User: The target is a bacterial PD-(D/E)XK endonuclease-like domain-containing protein.

Target sequence: MKRYFLFDPNSVEPFKISRSKIDLFLECPRCFYFDRRLGIKRPGFPAFSLNSAVDALLKNEFDLLRKDGQPHQLMVKYKIDAVPFVHPDLGIWRDDAHRYTGAKTLHQETNLIVDGIIDDIWIDKAGNLIMVDYKSTSTQKEISLEDQYKQGYKRQIEIYQWIFRQKGFPVSSTGYFVFANAGRARDSFDGRLEFEMSIVPHIGDDSWIAPTLFKIKDCLRVDELPEPAVDCEYCTFTTSVTKPNPWG

Starting minibinder: SNIEMKEKKVEGKVKEAKDLFGEEKGKLFADIRNIALIYVNGKEISEKDYEKLAKIFKSFNKDEKQQAFQLASALYELWKYKKMEKARQ

Backbone model:
Amino acid sequence: MKRYFLFDPNSVEPFKISRSKIDLFLECPRCFYFDRRLGIKRPGFPAFSLNSAVDALLKNEFDLLRKDGQPHQLMVKYKIDAVPFVHPDLGIWRDDAHRYTGAKTLHQETNLIVDGIIDDIWIDKAGNLIMVDYKSTSTQKEISLEDQYKQGYKRQIEIYQWIFRQKGFPVSSTGYFVFANAGRARDSFDGRLEFEMSIVPHIGDDSWIAPTLFKIKDCLRVDELPEPAVDCEYCTFTTSVTKPNPWG
Amino acid sequence: SNIEMKEKKVEGKVKEAKDLFGEEKGKLFADIRNIALIYVNGKEISEKDYEKLAKIFKSFNKDEKQQAFQLASALYELWKYKKMEKARQ
């Protein structure tokens, strides 16, 4: 197997860290080290493919409005005074060709390239970019970002805000989630899902990102395994079937 | 089935270790797989089997330990699928 993109502590070349790998580090430093330094990927569960279809249709819908310079009706409903942003690189930043592109920026102090595949960008009257992320859900609960399971959503927007500020754009502190919440209250399936659409704002704080990149660099640069998160199921399993301390 | 596919992946990692490190080391990886399957199948690993695991890992160099974590990852995936199937019953 050819795996030439692992971190090499002896290389002077910039090393790419995606948004999802930053999340992995915050979730469990040991799983992150296995993945990025050793090439040992933690198994994932199959993704629910309906979310990809909803994301693609939303991109198409906003692209029609982007062409005409008009706000989406949902943006008007939520009193968001902005329009979809026009830029020649938008397709690259969204990875429209599915070639593992995205928005990228080099953090000089750590020599890490931070990248992320974004969903959309709007622009306000003052010329500030507004980072936008599409979310598909199916819940009877009120949609809220204050749920502990939504902290990853907040980090996602904040990383995108940080990337685009590093690229030299003026970026609004307010980002938005466009939620498509699938209804379950209908009497029958009829071969369709009906979605309740909403927009939820998030005022982002990107001040945690640079310190986290330094911690990521410190983690990657040494040969010693980092301590796992106390609630990491993967690390708990591997300890249970290999011996509590296979390294000592 | 999904479980059968994950079982094949586990066996593939043991064969991969034999190919990388030779027949004698390959037997040690098969021993790890056999002991880990006790846990995967919902049973306790005995003290004797834990002692055997400890001896095996102490004898491994860096590359052999890395391959052992590849095997452990395949075993974790099998365990998760078995847990998911049991929960659906």
């Amino acid at each position: 197997m050819k795996r030439y993109f692992l971190f090499d502590p002896n290389s002077v070349e910039p090393f790419k860290i995606s948004r999802s790998k930053i999340d992995l580090f915050l979730e469990c430093p040991r799983c992150f080290y296995f993945d990025r330094r050793l090439g040992i990927k933690r198994p994932g569960f199959p993704a629910f493919s309906l979310n990809s279809a909803v994301d693609a249709l939303l991109k198409n819908e906003f692209d029609l409005l982007r062409k005409d310079g008009q706000p989406h009706q949902l943006m008007v409903k939520y009193k968001i005074d902005a329009v979809p942003f026009v830029h020649p690189d938008l397709g690259i930043w969204r990875d429209d060709a599915h070639r593992y592109t995205g928005a990228k920026t080099l953090h000089q102090e750590t020599n890490l390239i931070v990248d992320g595949i974004i969903d959309d960008i709007w622009i306000d009257k003052a010329g500030n970019l507004i980072m936008v992320d599409y979310k598909s859900t199916s819940t009877q609960k009120e949609i809220s970002l204050e749920d502990q399971y939504k902290q990853g959503y907040k980090r996602q927007i904040e990383i995108y805000q940080w990337i685009f500020r590093q690229k030299g754009f003026p970026v609004s502190s307010t980002g938005y989630f466009v939620f498509a919440n699938a209804g379950r209250a209908r009497d029958s399936f009829d071969g369709r899902l009906e979605f309740e659409m909403s927009i939820v704002p998030h005022i982002g704080d990107d001040s945690w990102i640079a310190p986290t990149l330094f911690k990521i660099k410190d983690c990657l640069r040494v040969d010693e395994l980092p301590e796992p998160a106390v609630d990491c199921e993967y690390c708990t399993f591997t300890t249970s079937v290999t011996k509590p301390n296979p390294w000592g | 089935s999904n479980i059968e596919m994950k079982e094949k992946k586990v066996e593939g990692k043991v064969k991969e270790a034999k190919d990388l490190f030779g027949e004698e080391k390959g037997k040690l990886f098969a021993d790890i797989r056999n002991i880990a399957l006790i846990y995967v199948n919902g049973k306790e690993i005995s003290e004797k089997d834990y002692e055997k695991l400890a001896k095996i890992f102490k004898s491994f160099n860096k590359d052999e330990k890395q391959q052992a974590f590849q095997l452990a990852s395949a075993l974790y995936e099998l365990w998760k699928y078995k847990k998911m199937e049991k929960a659906r019953q």

Advisor: All structures and binding outcomes here are predictions, with no experiments behind them.

User: The first step is F57E+Y76L+K83L. Binder F57 touches target T242 and P246, Y76 lies against P43, Y234 and F237 and hydrogen-bonds to E233, and K83 salt-bridges to E233. Does this improve binding?

Advisor: No, predicted binding is far worse, so the start remains the baseline. The variant cannot be placed reliably. Losing aromatic surface and a charge pair could explain that, but no single replacement can be blamed.

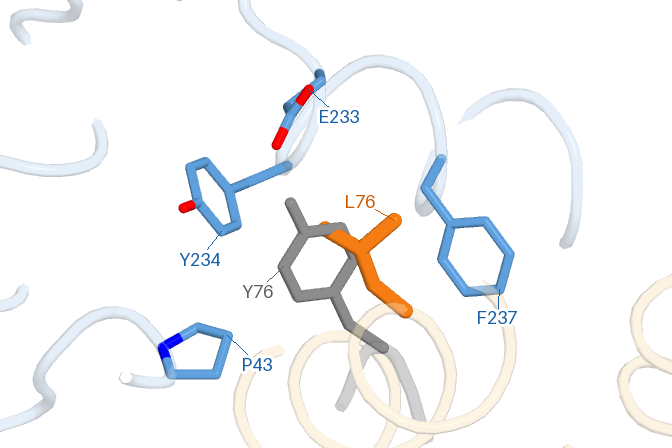
Y76L near target P43, E233, Y234 and F237, with the old side chain gray, the new one orange and target residues blue. These views use one predicted model apiece and draw its polar contacts as dashes; some don't hold up in repeat predictions, and the text doesn't count them.

User: Binder V40 rests against target F237. Is V40W at least as good as the baseline?

Advisor: No, it is predicted to fall short. Its placement is uncertain, but tryptophan may be too bulky for the space valine fills.

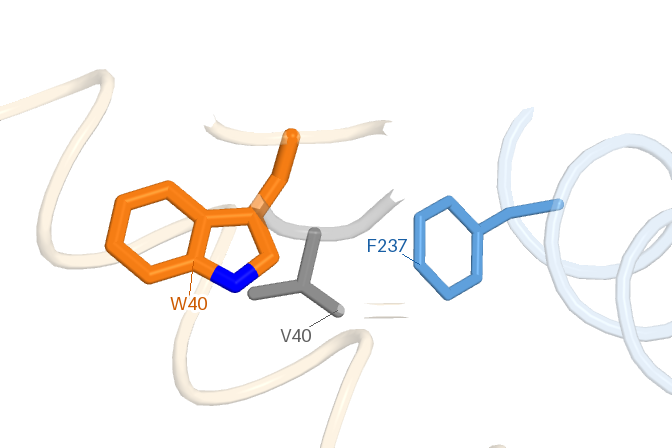
V40W beside target F237.

User: Binder I45, in a loop, only grazes target S240 and V241. What's the verdict on I45H?

Advisor: Favorable: predicted binding improves, making this the baseline. H45 finds no steady partner, and binder K62 ends up near the like-charged target R37, so the contacts don't explain the gain.

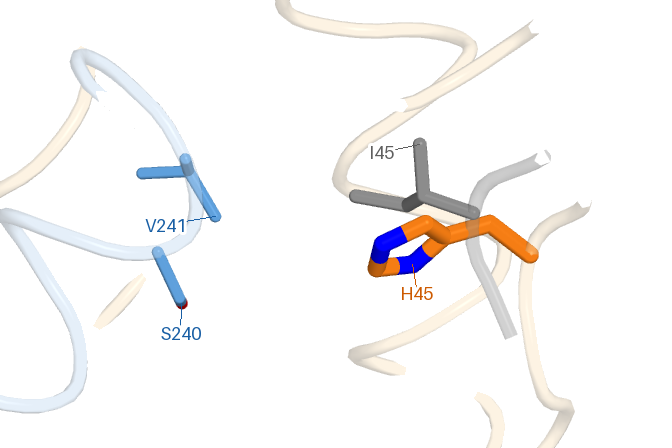
I45H beside target S240 and V241.

User: Binder A72, in helix 4, touches target T238. Would switching to A72L improve our design?

Advisor: Yes, it is a predicted improvement and carries forward. L72 reaches target T242 as well as T238, probably filling space that alanine leaves empty. Among other shifts, binder E47 gains a salt bridge to target K243, and binder Y50 a hydrogen bond to the target's S240 backbone.

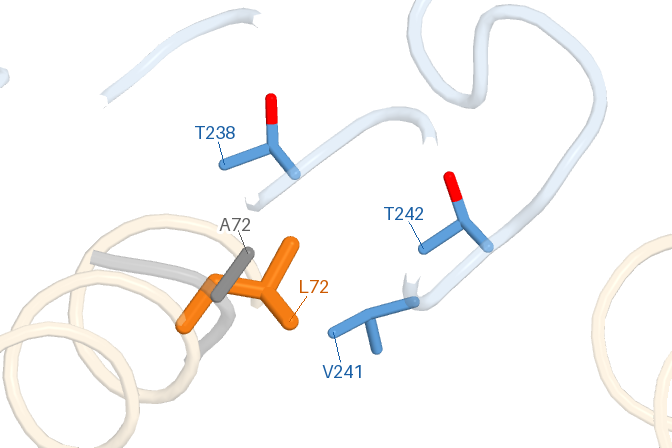
A72L with target T238, V241 and T242.

User: Does E47K, replacing that helix 3 partner of target K243, weaken or strengthen the grip?

Advisor: Neither, the modelled grip is essentially unchanged, and the baseline keeps E47. K47 has no lasting contact, while binder L53 now meets target T242. The salt bridge may be worth little, or the new packing may offset its loss.

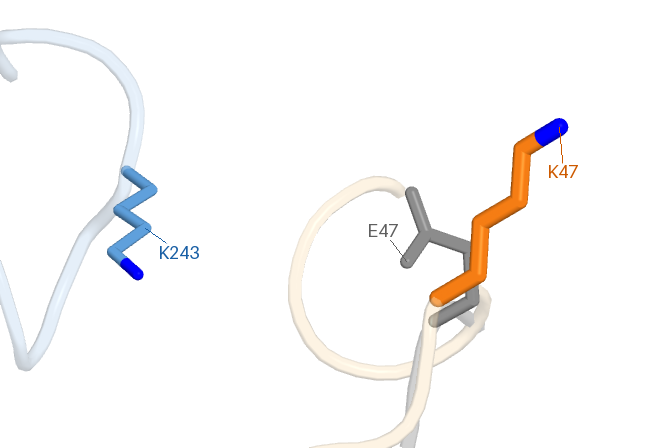
E47K beside target K243.

User: Binder H45 now touches target V241 and hydrogen-bonds to its backbone. Binder Y76 still meets target P43, E233, Y234 and F237, and binder E77 touches P43. Does H45I+Y76M+E77F bind better?

Advisor: No, it is predicted to bind far worse. I45 touches V241 without the hydrogen bond, M76 keeps only Y234 and F237, and F77 has no stable partner. Binder S73 also loses its hydrogen bond to target Y234. The lost polar bonds plausibly contribute, though the replacements' effects cannot be separated.

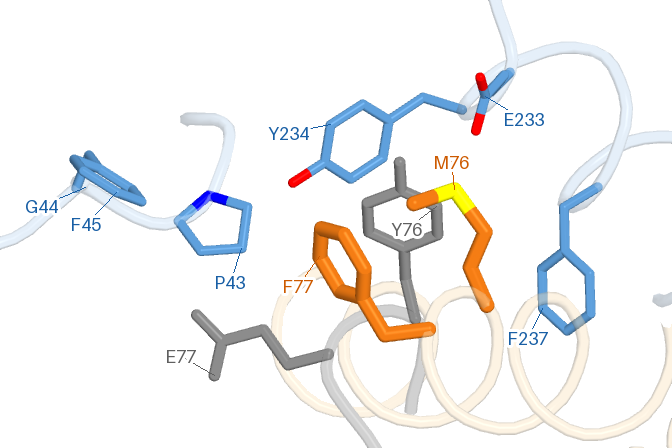
Y76M+E77F with target P43, G44, F45, E233, Y234 and F237.

User: Y76E alone replaces the binder ring that sits among those target residues and bonds to E233. Does it at least match the baseline?

Advisor: No, it falls far short in the prediction, and no trustworthy bound arrangement emerges. Glutamate probably sacrifices the ring's packing while bringing a negative charge toward target E233.

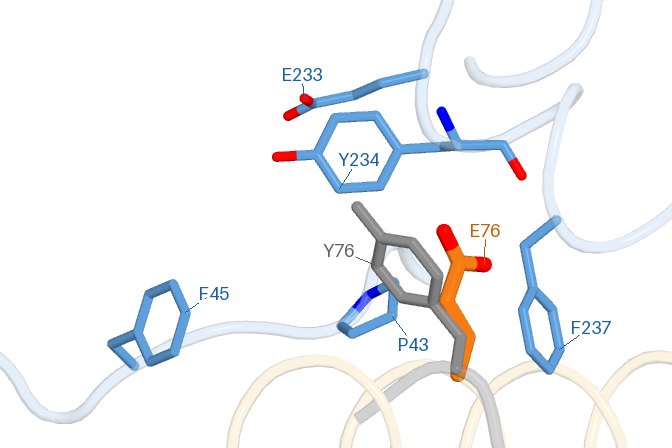
Y76E with target P43, F45, E233, Y234 and F237.

User: Near Y76, binder W79 lies against target E233 and F237, while binder K80 touches target F45 and salt-bridges to E233. What's the verdict on Y76W+W79N+K80T?

Advisor: Unfavorable, with much weaker predicted binding. W76 keeps tyrosine's packing but not its hydrogen bond, N79 touches only F237, and T80 has no steady contact. Binder K83 loses its salt bridge too. Together, the replacements strip target E233 of its polar partners, a likely cause.

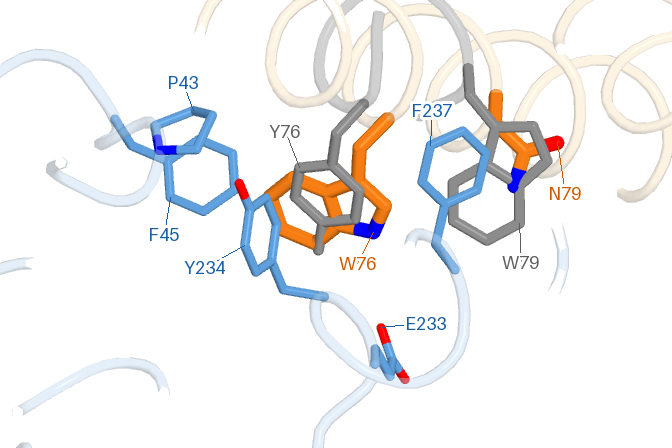
Y76W+W79N with target P43, F45, E233, Y234 and F237.

User: Would K80V alone, replacing the lysine that meets target F45 and E233, improve on the baseline?

Advisor: No, it is a large predicted setback. V80 still touches F45 but no longer reaches E233, suggesting that lysine's length and positive charge matter here.

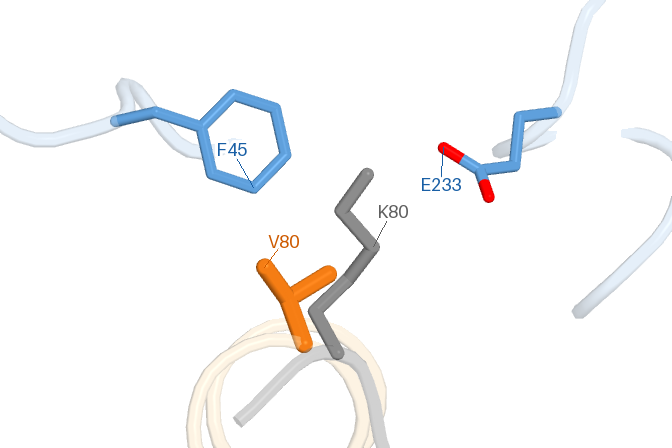
K80V beside target F45 and E233.

User: Binder S73 touches target P43 and hydrogen-bonds to Y234. Does S73E weaken or strengthen the grip?

Advisor: It greatly weakens the predicted grip. E73 keeps the P43 contact but loses the hydrogen bond, and binder Y81 leaves target F45. This spot seems to suit a small hydroxyl better than a longer, charged side chain.

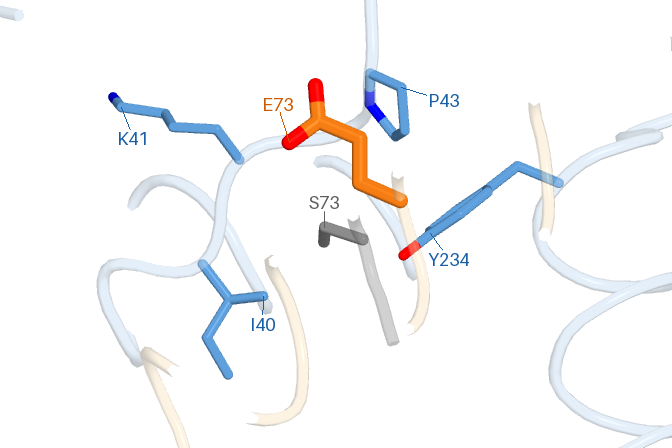
S73E with target I40, K41, P43 and Y234.

User: Binder Q66, in helix 4, hydrogen-bonds to the backbone of target L38 and touches I40 and W247. Does Q66I make it bind better?

Advisor: Yes, predicted binding goes up, and this becomes the baseline. I66 nestles against target L38 and I40, and binder K65 shifts its backbone hydrogen bond from target W247 to P246. Matching these nonpolar neighbors apparently outweighs losing glutamine's bond.

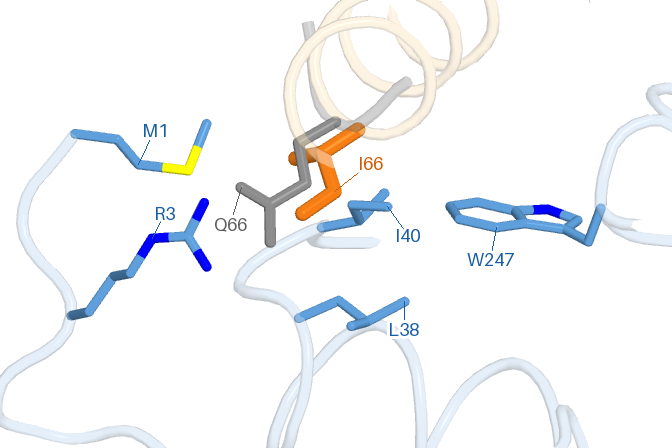
Q66I with target M1, R3, L38, I40 and W247.

User: Binder K6, in helix 1, has no steady target contact. Binder Y50 bonds to the target's S240 backbone and touches T242 and K243, while binder Q70 bonds to the target's G39 backbone and touches I40. Is K6A+Y50D+Q70K at least as good as the baseline?

Advisor: Yes, it is predicted to surpass it, and all three carry forward. A6 stays off the interface, D50 only brushes target K243 and P244, and K70 skims G39 and I40. Binder Y76 and E77 gain contact with target F45. That packing may help, as may aspartate's charge near K243, but no replacement can be credited individually.

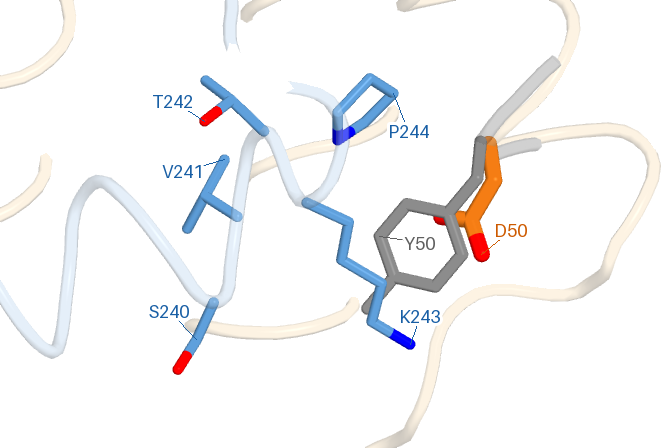
Y50D with target S240, V241, T242, K243 and P244.

User: Binder I66 sits against target L38 and I40. What's the verdict on I66L?

Advisor: Unfavorable, with weaker computed binding, so I66 stays. L66 touches the same residues, and binder K62 moves away from target R37, so the contacts don't explain the drop. Isoleucine's branching may simply fit better.

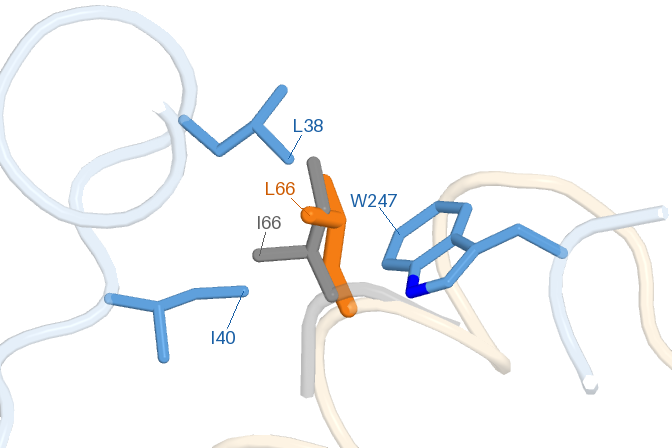
I66L with target L38, I40 and W247.

User: Binder A54, in helix 3, rests on target P244. Would switching to A54S be an improvement?

Advisor: No, it is predicted to be a lateral change, and A54 stays. S54 makes only glancing contact with P244, so this contact may contribute little.

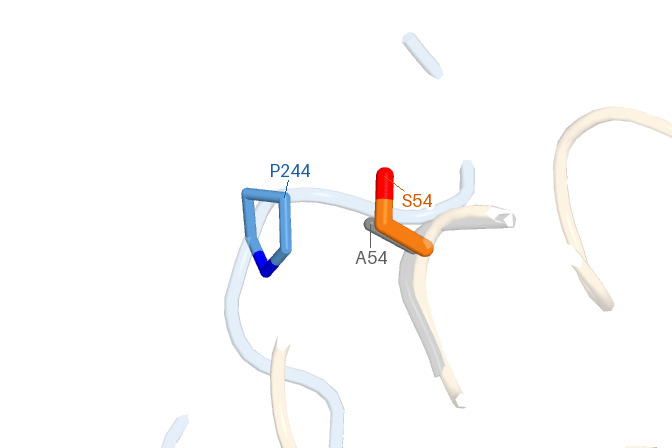
A54S beside target P244.

User: Binder K62 is near target R37. Binder Y76 meets target P43, F45, E233, Y234 and F237, and binder K80 meets F45 and E233. Does K62D+Y76W+K80G weaken or strengthen the grip?

Advisor: It weakens the modelled grip, so the baseline stands. D62 removes the like-charge pairing but finds no partner. W76 gains target R42 and loses E233, and G80 scarcely reaches F45. Binder W79 and K83 also let go of E233. Abandoning that glutamate probably outweighs any relief near R37, though the effects are not isolated.

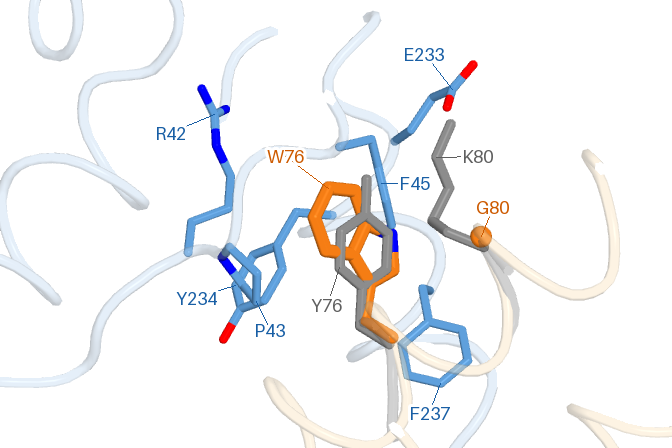
Y76W+K80G with target R42, P43, F45, E233, Y234 and F237.

User: Which design is best overall?

Advisor: The one carrying K6A+I45H+Y50D+Q66I+Q70K+A72L. It is predicted to bind far better than the start, with a confidently modelled interface.

Its sequence: SNIEMAEKKVEGKVKEAKDLFGEEKGKLFADIRNIALIYVNGKEHSEKDDEKLAKIFKSFNKDEKIQAFKLLSALYELWKYKKMEKARQ

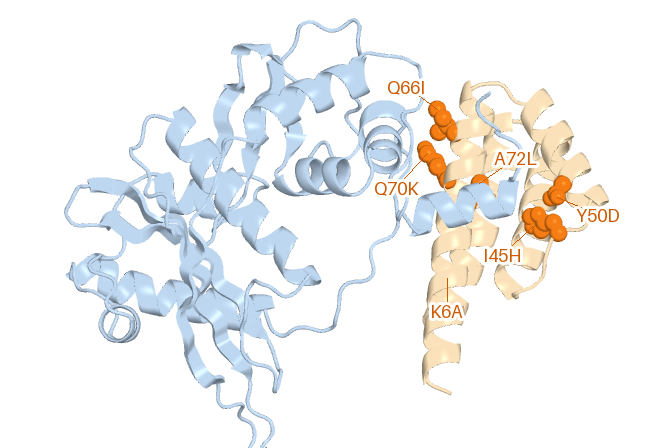
The final complex, with the target pale blue, the binder pale orange and side chains that differ from the start as orange spheres.

User: What does this target want from a binder?

Advisor: The predictions favor an interface carried by binder helix 4. Target E233 is best met by tyrosine at 76, which combines ring packing with a hydrogen bond, and lysine at 80, with W79 and K83 alongside. Serine suits position 73, bonding to target Y234 and the K41 backbone.

They also favor well-fitted nonpolar side chains: isoleucine at 66 against target L38 and I40, leucine at 72 against T242, and compact valine at 40 against F237. Binder Y39, F57 and F69 add aromatic contacts, though none is tested alone, and histidine at 45 bonds to the target's V241 backbone.

Binder positions 47 and 54 tolerate the replacements tried, and Y50 and Q70 appear dispensable. The predictions argue against tryptophan at 40, leucine at 66, glutamate at 73 or 76, and replacements that deprive target E233 of its polar partners.